Scientist: How does a small helical binder hold a surface where oily side chains sit among charged ones? It has to cover the first kind without stranding the second away from water. Our target is the phosphocarrier protein NPr from Rhodobacterales.

Target sequence: MATRTLEIVNEKGLHARASAKFAETVERFDAAATVRRDGLQAAGDSIMGLLMLAAARGTKIDVETTGPEAEPLMQALADLIGDFFGEGM

Starting minibinder, 67 residues: SRPMRILGAQVDAFTRELKRRIRAIEALEGKISPGDYERRVDNLFAEMDGFGQAFIAMIAAIVKANQ

Predicted starting complex, target first:
């Protein structure tokens, strides 16, 4: 199990395409993610759940990963977010 | 409560329609240009963003009405 607080840095935040990339990343690992923001919670493989967190740029989210590949999943999610979900901004 | 049941039904309907559109796009993979395929996928994400904003607004209205 791994737990980190990550900051959303892309202009559009955790909008639908970013949420889809997040969920796709989770699916690549033998692990699960839970994302929390302001008392709201979403499964990391739920695009709609992630979208409903309404995590705009500058928002901090708490991510918990569990399972055999929890640590590599956490690093991949941190890299994805830090790379602006591949959006260049 | 009745407002929450209405919200649940709207989420179910949106999810069902979204799945239908995803299957329709998947059926076109390899049969239309990569640009046209990507445009259809982009339109799905735009619709999801719109639904998300509408849903959040509905929740806020329900919370305000209960104060």
């Amino acid at each position: 199990m791994a737990t980190r607080t990550l900051e959303i840095v892309n202009e559009k935040g955790l909008h639908a395409r970013a949420s889809a990339k997040f969920a796709e990343t989770v699916e690549r690992f033998d692990a699960a993610a839970t994302v929390r923001r302001d008392g709201l919670q979403a499964a990391g493989d739920s695009i709609m759940g992630l979208l409903m967190l309404a995590a705009a740029r500058g928002t901090k989210i708490d991510v918990e990963t569990t399972g055999p590949e929890a640590e590599p999943l956490m690093q991949a999610l941190a890299d994805l977010i830090g790379d602006f979900f591949g959006e260049g901004m | 409560s009745r407002p929450m049941r209405i919200l649940g039904a709207q989420v179910d309907a949106f999810t069902r329609e979204l799945k239908r559109r995803i299957r329709a796009i998947e059926a076109l993979e390899g049969k239309i240009s990569p640009g046209d395929y990507e445009r259809r996928v982009d339109n799905l994400f735009a619709e999801m963003d719109g639904f998300g904003q509408a849903f959040i607004a509905m929740i806020a209205a329900i919370v305000k009405a209960n104060q």

Colleague: We can compare each mutant with the best design so far, which I'll call the reference. All the structures and binding effects are computed estimates that only experiments could confirm.

Scientist: Suppose I claim that the D42Q mutant and the starting design bind about equally. True or false?

Colleague: False; it is predicted to bind worse. The mutation removes a negative charge from binder helix 2. That charge may be useful, but neither design is placed reliably on the target.

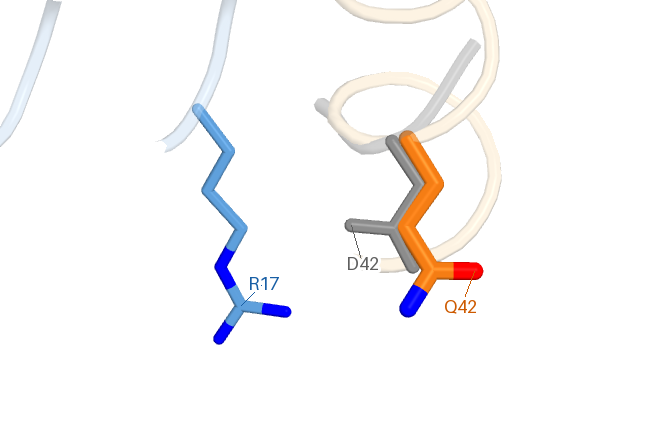
D42Q near target R17, with the old side chain in gray, the new one in orange and the target in blue. Only one of the repeated predictions is pictured each time, with dashes for its possible hydrogen bonds; some don't hold up in repeat predictions, and the text doesn't count them.

Scientist: Is G52K expected to increase affinity?

Colleague: No, a decrease is expected. A long, charged side chain may be hard to accommodate where helix 2 had only glycine, though both poses are too uncertain to tell.

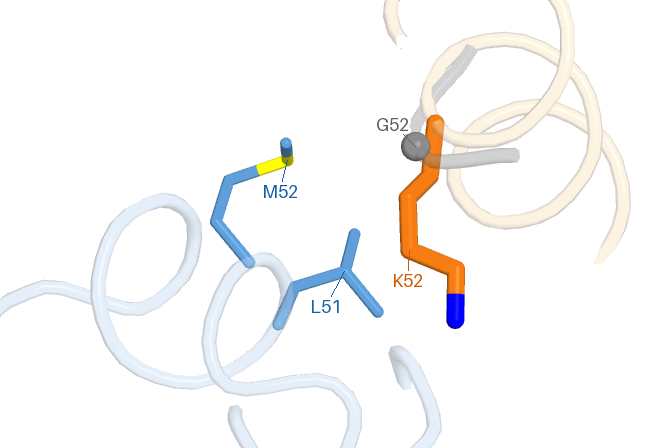
G52K with target L51 and M52.

Scientist: Should I expect D49E to boost binding?

Colleague: No, expect a decline. This helix 2 residue keeps its charge and grows by one methylene, so reach or shape may matter. There are no dependable contacts to check.

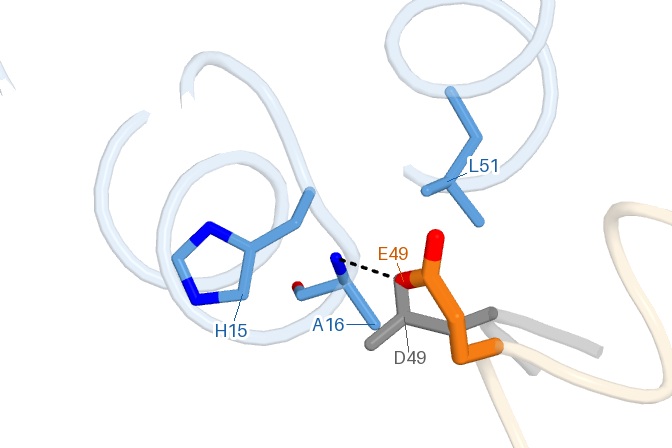
D49E with target H15, A16 and L51.

Scientist: Say we put F45Q into the binder. Gain, loss or no real change?

Colleague: A predicted loss. Helix 2 trades an aromatic ring for a polar amide, perhaps giving up useful hydrophobic surface. The docking remains unresolved.

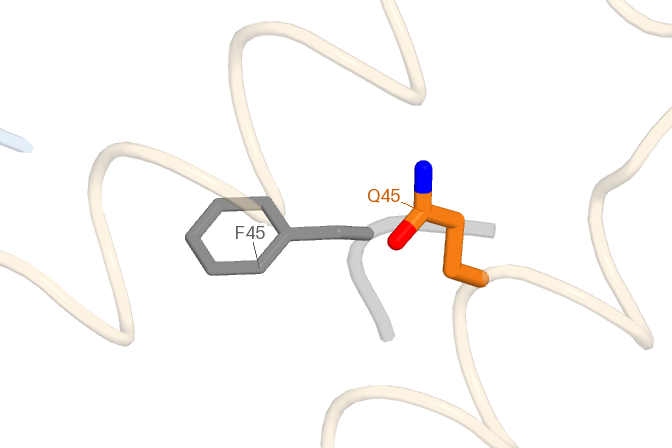
F45Q, with the old binder overlaid on the new pose.

Scientist: True or false: M48F in the binder leaves binding about the same.

Colleague: False; modelled binding is weaker. A rigid ring may fit this helix 2 position less easily than flexible methionine, but without a trustworthy pose that is conjecture.

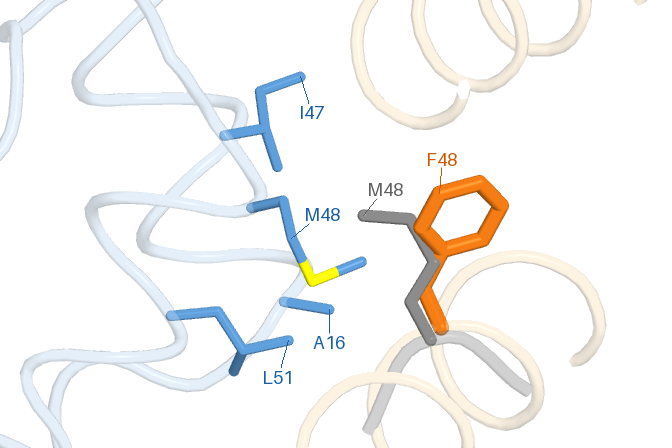
Binder M48F with target A16, I47, M48 and L51.

Scientist: Is F45Y expected to raise affinity?

Colleague: No real change is expected, so the starting design remains the reference. The pose is still uncertain, but tolerating tyrosine and not glutamine suggests that this position prefers a ring.

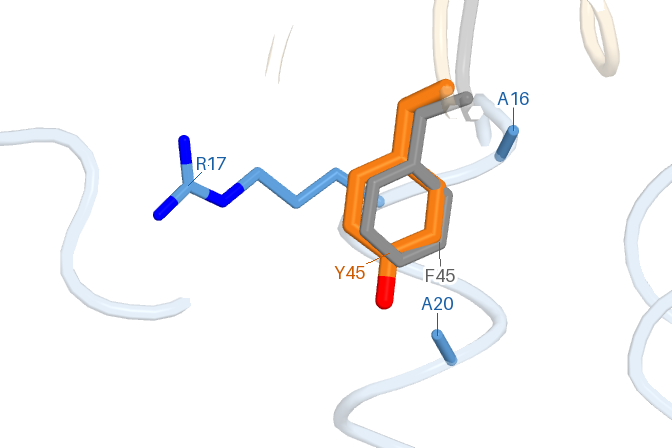
F45Y with target A16, R17 and A20.

Scientist: Should I expect a boost from I59H?

Colleague: Yes, a large one is predicted, and this mutant becomes the reference. The complex now has a well-defined pose, with H59 on helix 2 resting against target M52. Histidine may suit the spot by offering methionine a flat face while keeping polar edges toward water, though that contact alone may not explain so large an effect.

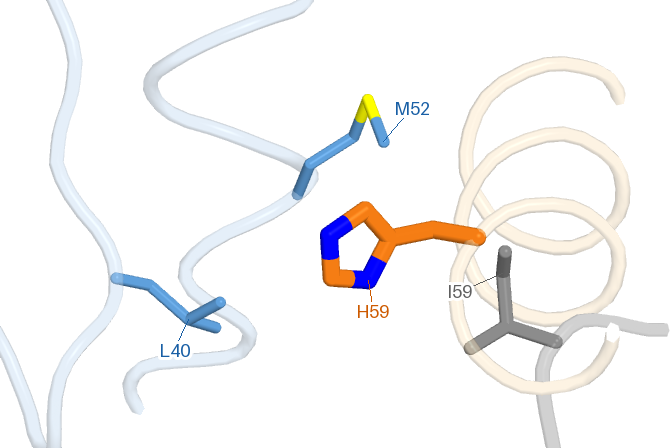
I59H with target L40 and M52.

Scientist: Say we add V41L. Gain, loss or neither?

Colleague: A computed gain, and we keep it. Both side chains only graze target R17, so the contacts don't explain it. Leucine generally favors helices more than valine does, which might steady helix 2.

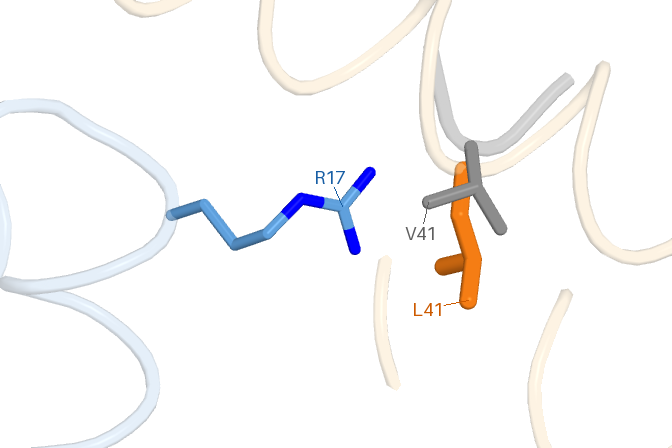
V41L with target R17.

Scientist: My claim is that F51Q binds about as well as this reference. True?

Colleague: True, by prediction. F51 on helix 2 only brushes target M48, and glutamine makes no lasting contact. Binder K19 also loses its packing against target I47, and binder H59 against target M52, at little apparent cost. The reference keeps F51.

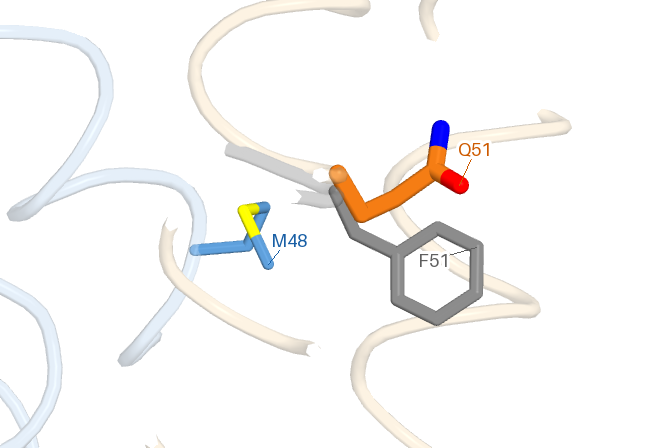
F51Q with target M48.

Scientist: Is K19D expected to increase affinity?

Colleague: No, a large decrease is expected. K19 on helix 1 forms a salt bridge with target E27, hydrogen-bonds to the backbone of target D45 and lies against target I47. Aspartate does none of this, plausibly because it is short and oppositely charged. Binder V11 and F55 also leave target M48, while binder I56 shifts from target M52 to A54.

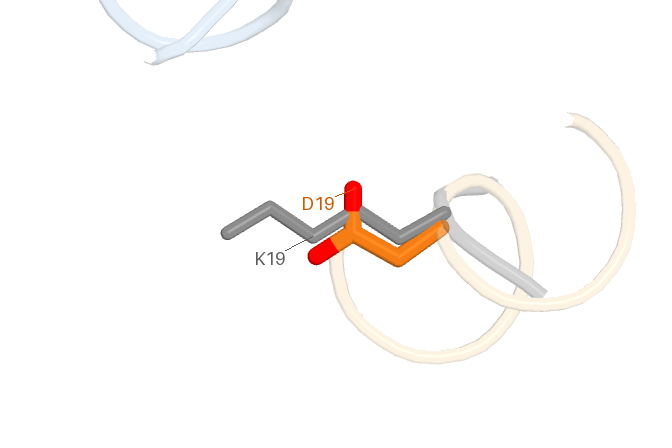
K19D, with the old binder overlaid on the new pose.

Scientist: Should I expect I22F to strengthen binding?

Colleague: No, expect a decline. I22 on helix 1 lightly touches target A20 and I47. The ring settles against I47, and binder T15 gains contact with target M48. However, binder V11 loses that methionine, and binder K19 loses its salt bridge and hydrogen bond. The extra bulk seems to cost more than it brings.

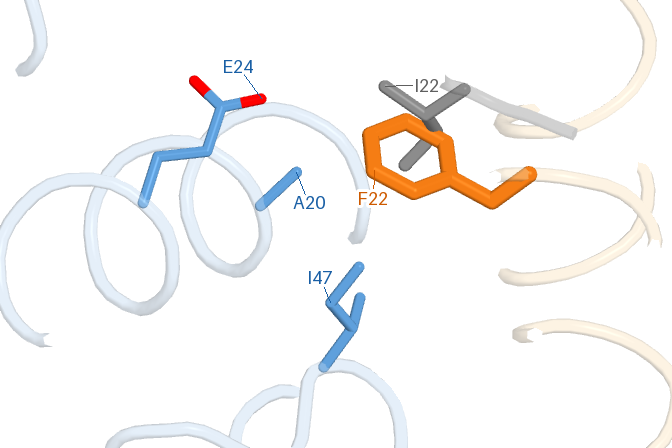
I22F with target A20, E24 and I47.

Scientist: Say we introduce F14K. Gain, loss or no real change?

Colleague: A predicted gain, so it joins the reference. F14 on helix 1 has no consistent partner on the target, whereas lysine lies against target M48. Its methylene chain can presumably cover the methionine while its charged tip stays in water.

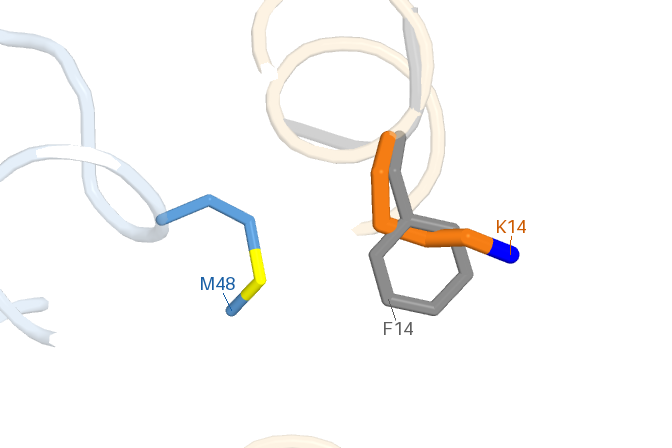
F14K with target M48.

Scientist: True or false: D49Q and the reference bind about equally.

Colleague: True in the predictions, and D49 stays. Aspartate sits against target A16 and hydrogen-bonds to its backbone. Glutamine does both and also reaches target H15, so the charge seems dispensable. Glutamate's poorer showing might reflect length and charge combined, though that comparison uses a different reference.

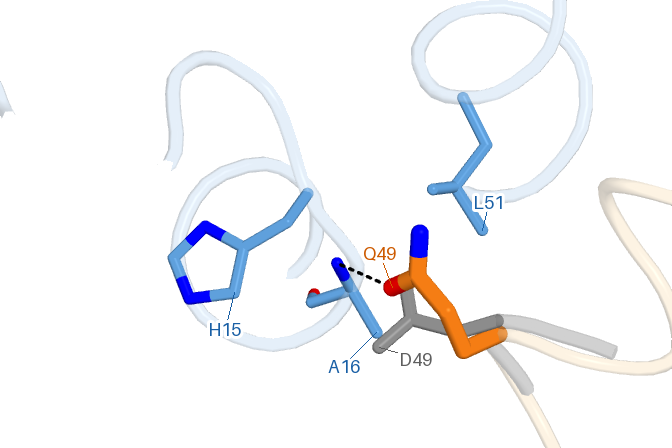
D49Q with target H15, A16 and L51.

Scientist: Is E26R expected to improve affinity?

Colleague: No, it is expected to stay about level. E26 on helix 1 sits near the like charge of target E24, and arginine turns that into a salt bridge. The contacts don't explain the lack of benefit; perhaps water screens both pairings. We keep E26.

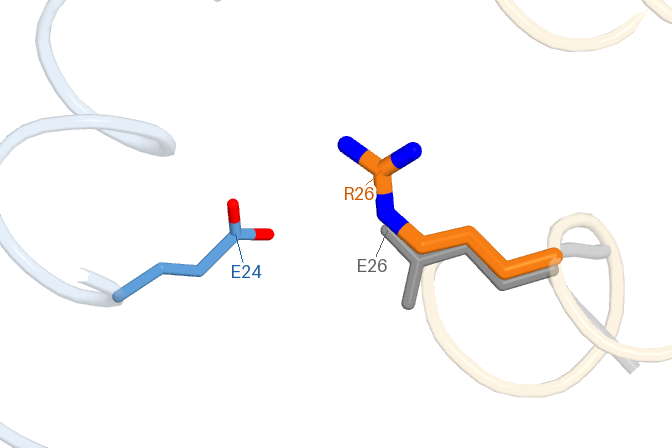
E26R with target E24.

Scientist: Should I expect K19E to boost binding?

Colleague: No, expect a steep decline. Lysine's contacts with target E27, D45 and I47 vanish. The surroundings rearrange too: target M48 loses binder V11 and K14 and meets binder T15 and M48 instead. Glutamate is longer than aspartate yet also fares badly, which points to the reversed charge.

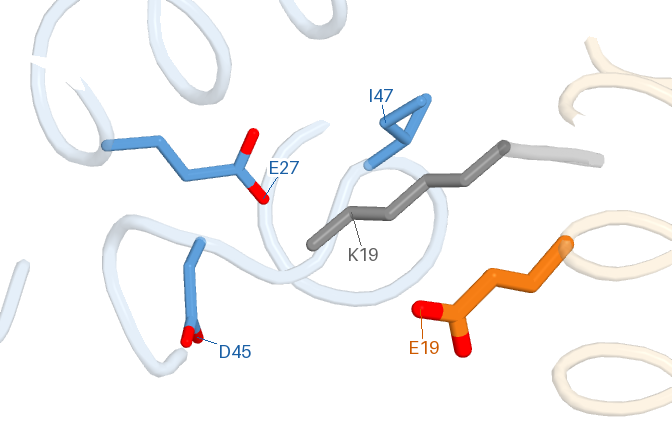
K19E with target E27, D45 and I47.

Scientist: Say we build in L18Y. Gain, loss or neither?

Colleague: A modelled gain, and it is carried forward. Both residues press on target M48 from helix 1, and the broader ring may cover it better. Binder K14 loses its contact with that methionine, so that contact appears not to be essential.

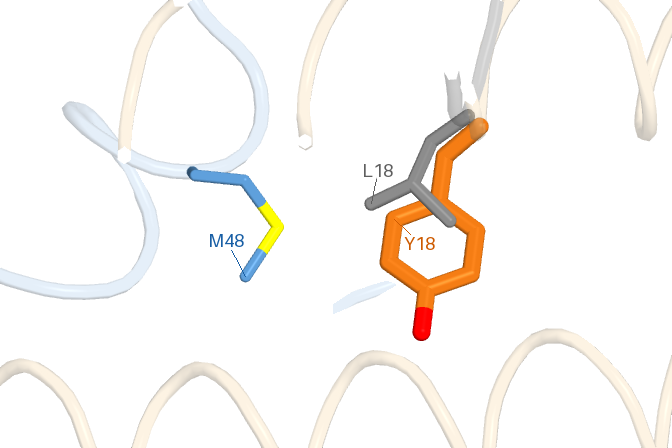
L18Y with target M48.

Scientist: I claim L7Q makes little difference to binding. True or false?

Colleague: False; predicted binding is far worse. L7 on helix 1 only skims target M52, and glutamine finds no stable partner. Binder F55 comes off target M48, while binder M4 forms backbone hydrogen bonds with target G39 and Q41, and binder R5 leans on that same Q41. Leucine may help hold the binder in position, mattering more than its faint contact implies.

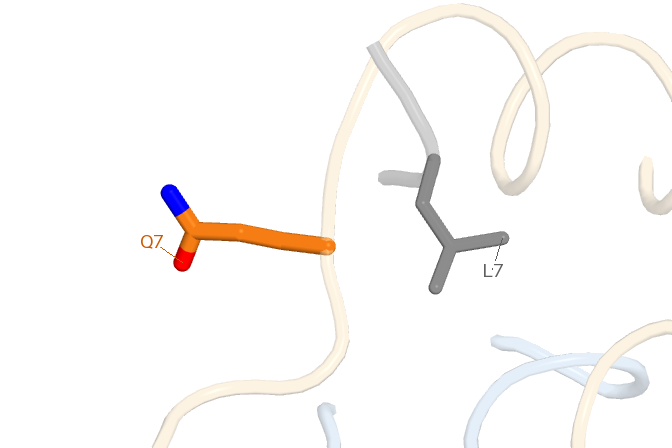
L7Q, with the old binder overlaid on the new pose.

Scientist: Which design comes out best overall?

Colleague: The one carrying F14K/L18Y/V41L/I59H. It is predicted to bind far better than the start, with a confidently modelled interface.

Its sequence: SRPMRILGAQVDAKTREYKRRIRAIEALEGKISPGDYERRLDNLFAEMDGFGQAFIAMHAAIVKANQ

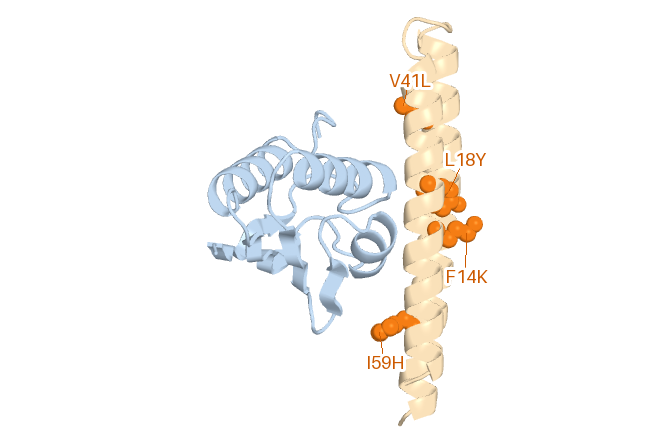
The whole final complex, with the target in pale blue, the binder in pale orange and the F14K/L18Y/V41L/I59H side chains as orange spheres.

Scientist: So what does this target want from a binder?

Colleague: The predictions favor covering its methionines with rings and hydrophobic side chains from both helices. Binder V11, Y18 and F55 surround target M48, whose backbone also hydrogen-bonds to binder T15. Binder F55, I56 and H59 cover target M52. Around target A16, the preference is for an aromatic ring at binder position 45, methionine over phenylalanine at 48, and aspartate or glutamine at 49 to meet the backbone.

They also favor matching charges beside that patch: binder K19 and R23 pair with target E27, and binder D42 with target R17, which may explain the cost of D42Q. Leucines at binder positions 7 and 41 and lysine at 14 are preferred despite little direct contact in the final model.

Above all, they argue against an acid at binder position 19 or glutamine at 7. Lysine at 52 is also disfavored, as is bulk at 22 that disturbs the polar contacts of K19.